Researcher: The surface this binder covers belongs to PTS sugar transporter subunit IIA from Amygdalobacter indicium, and it combines short helices, strands and loops, with hydrophobic side chains flanked by polar ones.

The target sequence is MFKNLLSSLLGKDGEAAQVVLCAPVDGQFVALKDVADPVFSGEMLGKGVAVEPSGDTLVAPAGGKVTQVFPTKHALTMQVKDAELLLHIGIDTVKLQGEGFTALVKTGDQVTKGTPLIKFDKAVLQEHKHPATVMMVICNHNEFKHFEVKDAAQVTAGDTEMVVLRK

The starting 72-residue minibinder is MSLREYLAENKEEFEEIFKKKGGELRFKFASAFLNNEPKELLKNLKKLKKKHPELKEEVEELIKIVEEYEKQ

Co-folded model of the target and the binder:
């Protein structure tokens, strides 16, 4: 009884307040400051990380709700507990008007960590000269007291932890 | 200069406005900015103002900054 109560107070509250975001795509870690788009690298849209993708499928970095799939399917937003996430595939890829992107989920869907969200064709991005860098941004990062980037050179979609947030 | 460069050069002015409503305003701004080509930003912010009257004052401040770019 006492051991379980103490464990409940320390572990349960800490786990409930913590958000762990795994890699949204297979690839190489890129610090957000190094992304070739000053709106992202300047953190105007929030703090985050990026991945230079070796894979072709964006996945859910954690369980949560898909709040919007953008009409051109190059980006989507999620709610993961209290975190408001933006997942954006490539640089300036709204200009492709949906070419090369296939949404695998819909606005409003509940998903689990690793659920495929968007399939993207890197050859289409390369043909139109768009870097394929994937950004994961926490737009409400300032509402969390702890924001930690876990630095791993290689990341595996839905598995490698990249960001830890705590209130 | 490009809109992206203009936004980045003025990020501190945007950040002061975002602080007034926390992450919700930044999240909606990000959606308005990224959902279309950059030239549509002003149009999308005006739609955001109509859709979210509780954010009207802050969105109007964002609109003013973007309008200064459009006048150049």
């Amino acid at each position: 009884m006492f051991k379980n109560l103490l464990s409940s107070l320390l572990g349960k509250d800490g786990e409930a307040a913590q958000v762990v975001l795994c890699a949204p795509v297979d690839g190489q870690f890129v610090a957000l400051k190094d992304v070739a788009d000053p709106v992202f690298s300047g953190e105007m849209l929030g703090k985050g990380v990026a991945v230079e993708p070796s894979g072709d499928t964006l996945v859910a970095p954690a369980g949560g709700k898909v709040t919007q799939v953008f009409p051109t399917k190059h980006a989507l937003t999620m709610q993961v507990k209290d975190a408001e996430l933006l997942l954006h595939i490539g640089i300036d890829t709204v200009k492709l008007q949906g070419e090369g992107f296939t949404a695998l989920v819909k606005t409003g869907d509940q998903v689990t960590k690793g659920t495929p969200l968007i399939k993207f064709d890197k050859a289409v991005l390369q043909e139109h000269k768009h870097p394929a860098t994937v950004m994961m941004v926490i737009c409400n990062h300032n509402e969390f007291k702890h924001f930690e980037v876990k630095d791993a050179a290689q990341v595996t979609a839905g598995d490698t932890e990249m960001v830890v947030l705590r209130k | 200069m490009s809109l992206r460069e203009y936004l980045a050069e003025n990020k501190e002015e945007f950040e002061e406005i975002f602080k007034k409503k926390g992450g919700e305003l930044r999240f909606k701004f990000a959606s308005a900015f990224l959902n279309n080509e950059p030239k549509e930003l002003l149009k999308n912010l005006k739609k955001l103002k109509k859709k979210h009257p509780e954010l009207k004052e802050e969105v109007e401040e964002l609109i003013k900054i973007v309008e200064e770019y459009e006048k150049q």

Modeller: All structures and effects here are predictions, with no binding measurements behind them. Each candidate is compared with the parent sequence, the best design so far.

Researcher: What does F18L do? F18, in the binder's first helix, only grazes the target's M44.

Modeller: Predicted affinity falls. Leucine still grazes M44, but the binder's F29 leaves that methionine, and its K11 and G23 lose hydrogen bonds. Phenylalanine may help position the helices, though the contacts don't establish that.

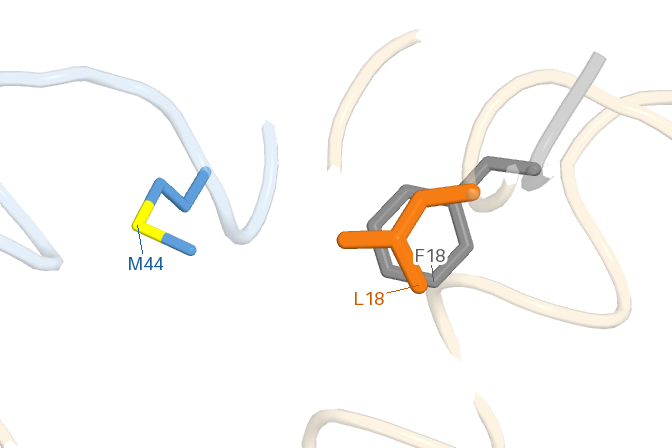
F18L beside the target's M44, with the old side chain gray, the new one orange and target residues blue. The close-ups each come from a single predicted structure, whose polar contacts are dashed; the text counts only contacts that most of the models share.

Researcher: And G23K, in the second helix? The glycine backbone hydrogen-bonds to the target's E143.

Modeller: It is predicted to bind worse. Lysine rests against E143 without a salt bridge, the backbone bond goes, and the binder's R26 loses its bond to the target's N142. A long side chain may crowd this close approach.

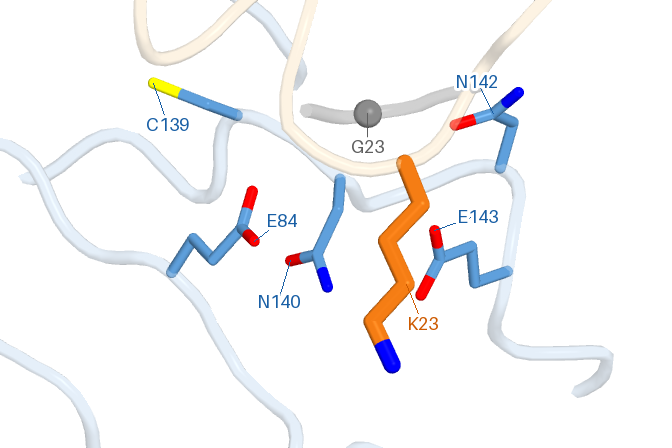
G23K near the target's E84, N142 and E143.

Researcher: What about L7I with F27H? L7 touches the target's V39 and M44, and F27 its T77, E84 and C139.

Modeller: Predicted affinity falls sharply. Both replacements keep those partners, though the binder's F29 and E37 lose contacts. Polar histidine or beta-branched isoleucine may fit less well, but their effects cannot be separated.

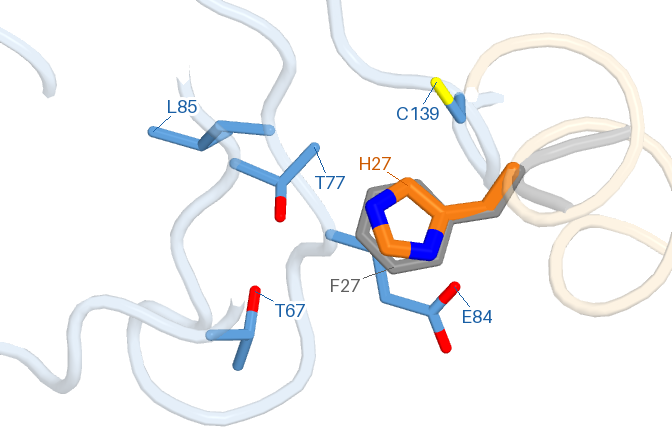
F27H among the target's T77, E84 and C139.

Researcher: N36 sits in a binder loop and brushes the target's V94. How does N36V fare?

Modeller: It is expected to be a stronger binder, and becomes the parent sequence. Valine also only brushes V94, so the contacts leave the gain unexplained. A nonpolar neighbour may simply suit V94 better.

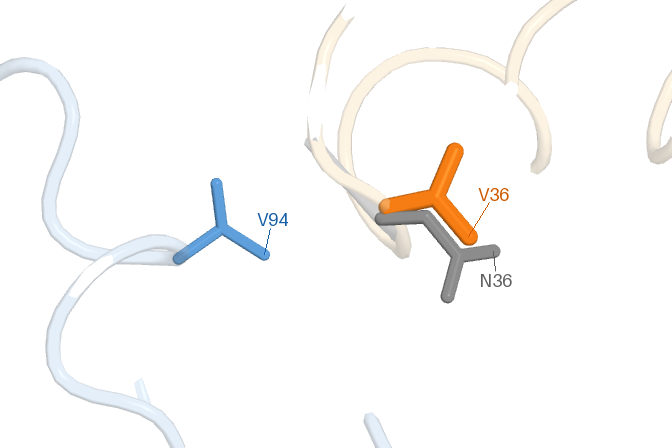
N36V beside the target's V94.

Researcher: Take K11S with F14Y, both in the first helix. K11 touches the target's G42 and hydrogen-bonds to its backbone, while F14 lies against the target's M44.

Modeller: The pair is predicted to impair binding. Tyrosine stays on M44, but serine makes no lasting contact, and the binder's L7 leaves the target's V39. Either the shorter reach or the added hydroxyl on the ring could be responsible.

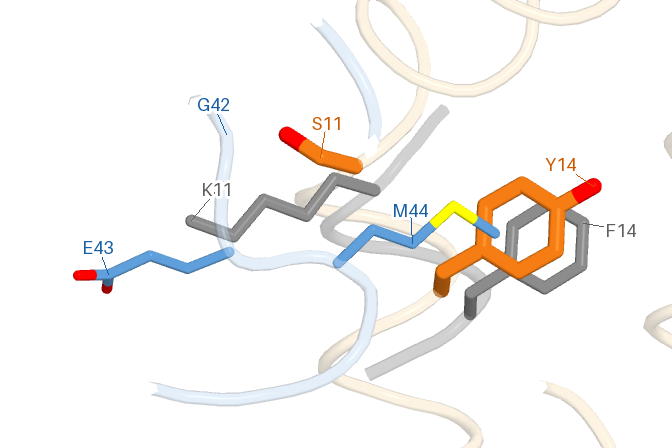
K11S and F14Y near the target's G42, E43 and M44.

Researcher: And R4Q with N35E? R4 forms salt bridges with the target's D37 and D92 and touches its V39. N35, in the second helix, touches its F70.

Modeller: Predicted binding is improved, and both mutations carry forward. Glutamine meets the target's P38 and V39 and hydrogen-bonds to D92. Glutamate keeps F70 and adds a hydrogen bond to the target's Q68. Either could drive the gain; the salt bridges appear dispensable, perhaps because water competes for exposed charges.

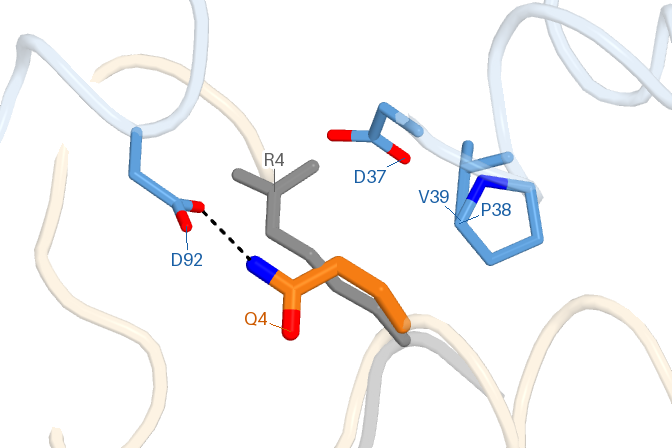
R4Q with the target's D37, P38, V39 and D92.

Researcher: What happens with L7G and A8V? L7 covers the target's V39 and M44, and A8 meets its P38.

Modeller: This is expected to be a much weaker binder, with no reliable placement on the target. Glycine removes a hydrophobic side chain and tends to destabilize helices, which is a plausible cause, although valine may contribute.

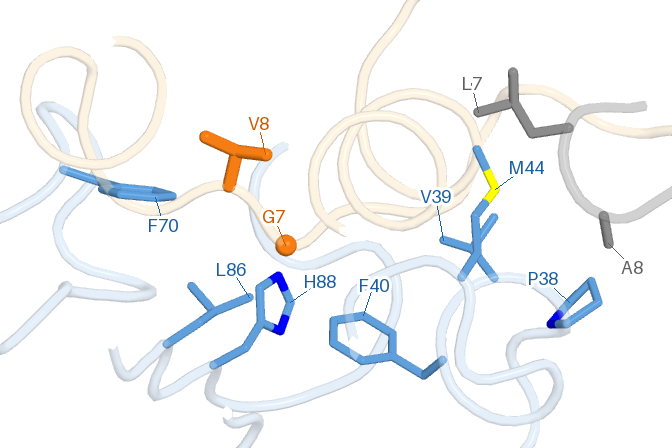
L7G and A8V laid onto the earlier design's pose, near the target's P38, V39 and M44.

Researcher: E15, in the first helix, skims the target's M44. What does E15Q give?

Modeller: Predicted binding is essentially unchanged, so the parent sequence stays. Glutamine hydrogen-bonds to the M44 backbone, but such a bond may merely replace one with water.

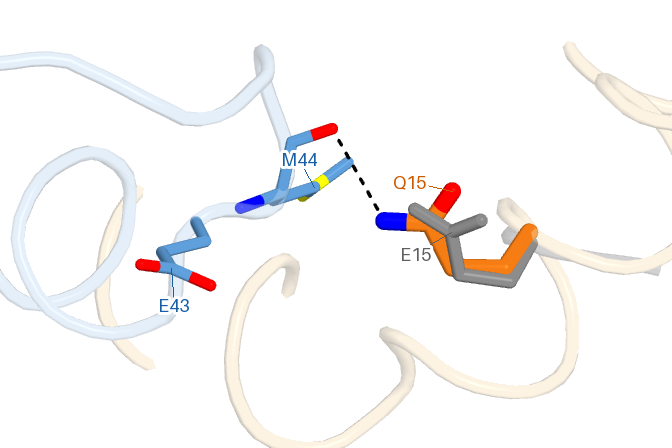
E15Q beside the target's E43 and M44.

Researcher: How about Q4H with S31I? Q4 touches the target's P38 and V39 and bonds to its D92. S31, in the second helix, touches its F70.

Modeller: Predicted affinity rises, making this the parent sequence. Histidine hydrogen-bonds to the target's D37 and keeps V39. Isoleucine spans F70 and the target's T77, while the binder's F33 gains the target's L45. Fuller hydrophobic packing could explain it, though neither mutation appears alone.

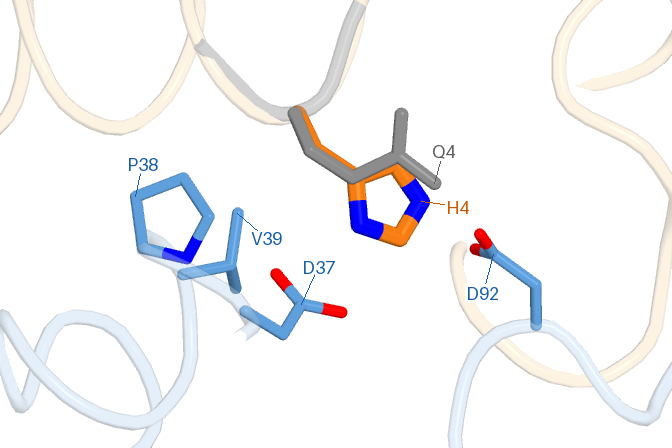
Q4H with the target's D37, P38, V39 and D92.

Researcher: Then F33V? That second-helix ring lies against the target's V39 and L45.

Modeller: Predicted affinity holds about level, and F33 is retained. Valine has no persistent target contact, and the binder's R26 loses its bond to the target's M44 backbone, while its E5 gains the target's P38. The ring seems less important than its contacts suggest.

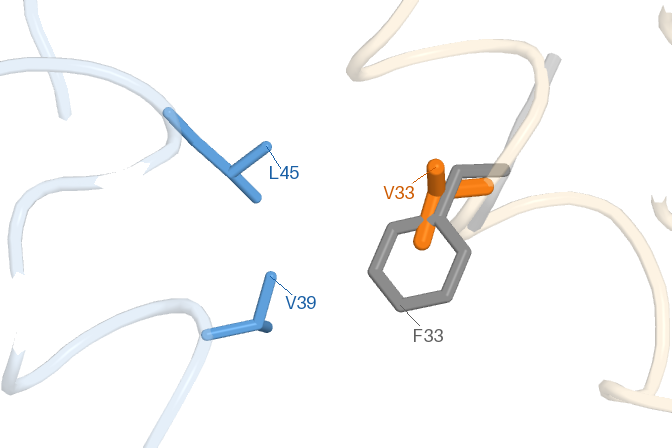
F33V near the target's V39 and L45.

Researcher: And A8L with F18I? A8 touches the target's P38, and F18 has only glancing contact with its M44.

Modeller: The candidate is predicted to bind about equally well, and is not kept. Leucine reaches both P38 and M44, isoleucine loses touch with the target, and the binder's G23 and R26 lose their bonds to the target's E143 and N142. Gains and losses may cancel.

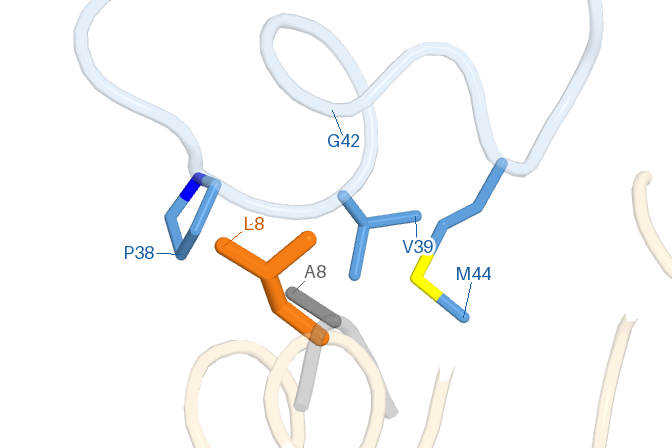
A8L among the target's P38, V39, G42 and M44.

Researcher: What of E15D? The glutamate lightly touches the target's E43 and M44.

Modeller: Predicted binding is much the same, leaving the parent sequence in place. The shorter aspartate makes no steady contact, and the binder's K11 loses its bond to the target's G42. Neither that bond nor position 15 seems decisive.

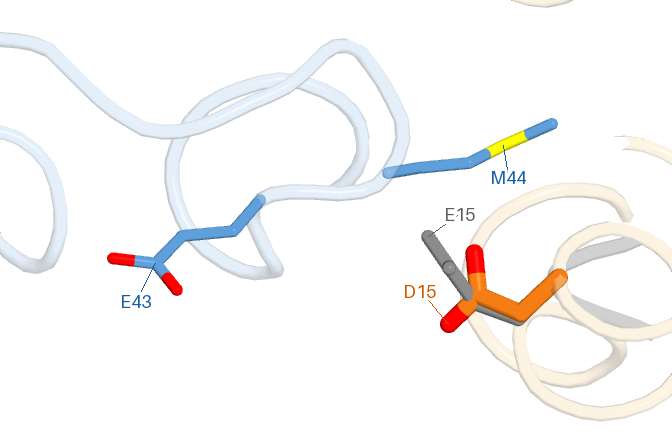
E15D near the target's E43 and M44.

Researcher: Consider F29M with E37L. F29, in the second helix, covers the target's M44 and L45. E37, in a binder loop, rests against the target's K95.

Modeller: Predicted binding is greatly reduced, and the complex has no dependable arrangement. Losing a rigid ring on the hydrophobic patch could matter, as could losing a negative charge beside lysine.

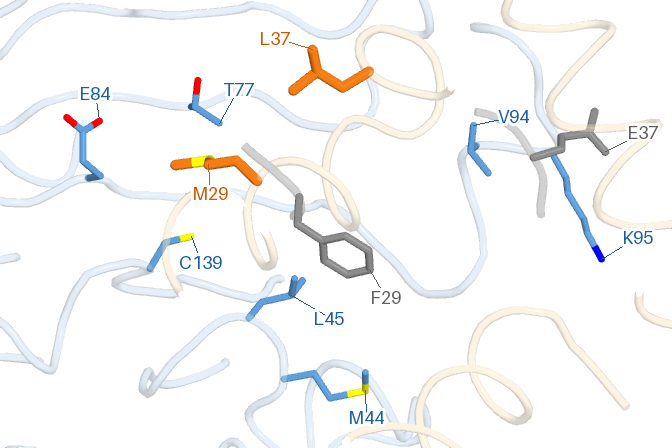
F29M and E37L with the target's M44, L45, V94 and K95.

Researcher: And R26E? This second-helix arginine hydrogen-bonds to the target's N142 and the backbones of its M44 and C139, and lies along its L45 and C139.

Modeller: It is predicted to bind far worse, and its position on the target becomes uncertain. Glutamate cannot donate hydrogen bonds to backbone carbonyls as arginine can, and the target's nearby E84 probably repels it.

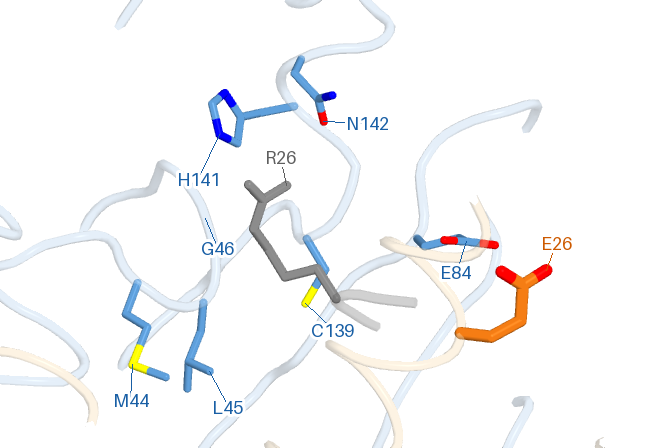
R26E laid onto the earlier design's pose, near the target's M44, E84, C139 and N142.

Researcher: What does E5D do? E5, in the first helix, just reaches the target's P38.

Modeller: Predicted affinity hardly moves, so E5 remains. Aspartate keeps the charge and the faint contact, as might be expected at a peripheral position.

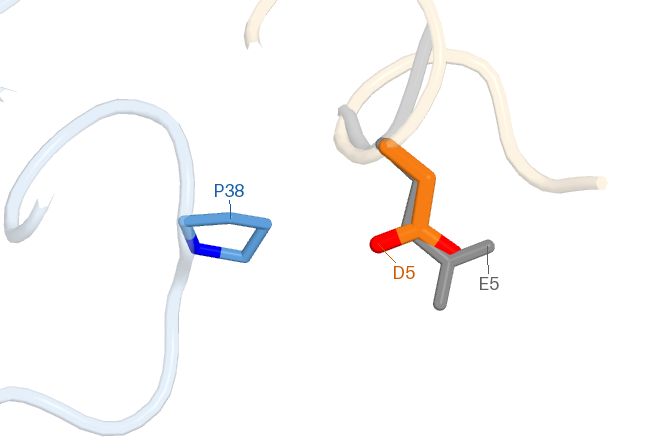
E5D beside the target's P38.

Researcher: And F14R, where the binder's phenylalanine sits against the target's M44?

Modeller: That is predicted to impair binding severely, and no trustworthy bound arrangement emerges. Arginine likely puts a charge where methionine favors a nonpolar partner, and may also disturb the binder's own packing.

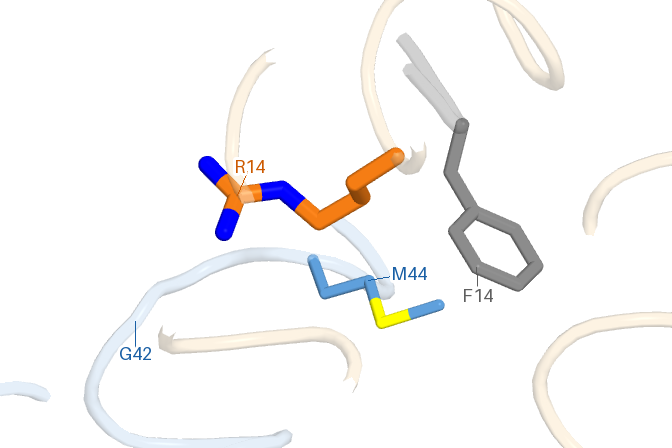
F14R laid onto the earlier design's pose, near the target's G42 and M44.

Researcher: Which design comes out best overall?

Modeller: The one carrying R4H, S31I, N35E and N36V relative to the start. It is expected to be a much stronger binder, and its interface is confidently predicted.

Its sequence is MSLHEYLAENKEEFEEIFKKKGGELRFKFAIAFLEVEPKELLKNLKKLKKKHPELKEEVEELIKIVEEYEKQ

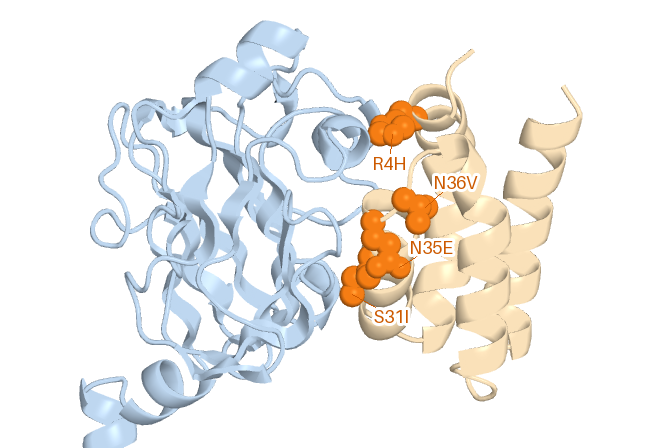
The whole final complex, with the target pale blue, the binder pale orange and side chains that differ from the start as orange spheres.

Researcher: So what does this target want from a binder?

Modeller: The predictions favor hydrophobic cover over the target's V39, M44 and L45, supplied by the binder's L7, F14 and F29, with F27 against the target's T77 and C139. They favor arginine at binder position 26 for backbone hydrogen bonds, glycine at 23 and valine at 36. The binder's L34 nestles among the target's F40, L45, L86 and H88, but is never varied.

H4, I31 and E35 belong to pairs with improved predicted binding, so their individual worth is uncertain, as is that of L7, K11, F27, F29 and E37, which change only in pairs. Binder positions 5, 15 and 33 tolerate the substitutions tried. The predictions argue against an acid at 26, arginine at 14, lysine at 23, leucine at 18 and probably glycine at 7.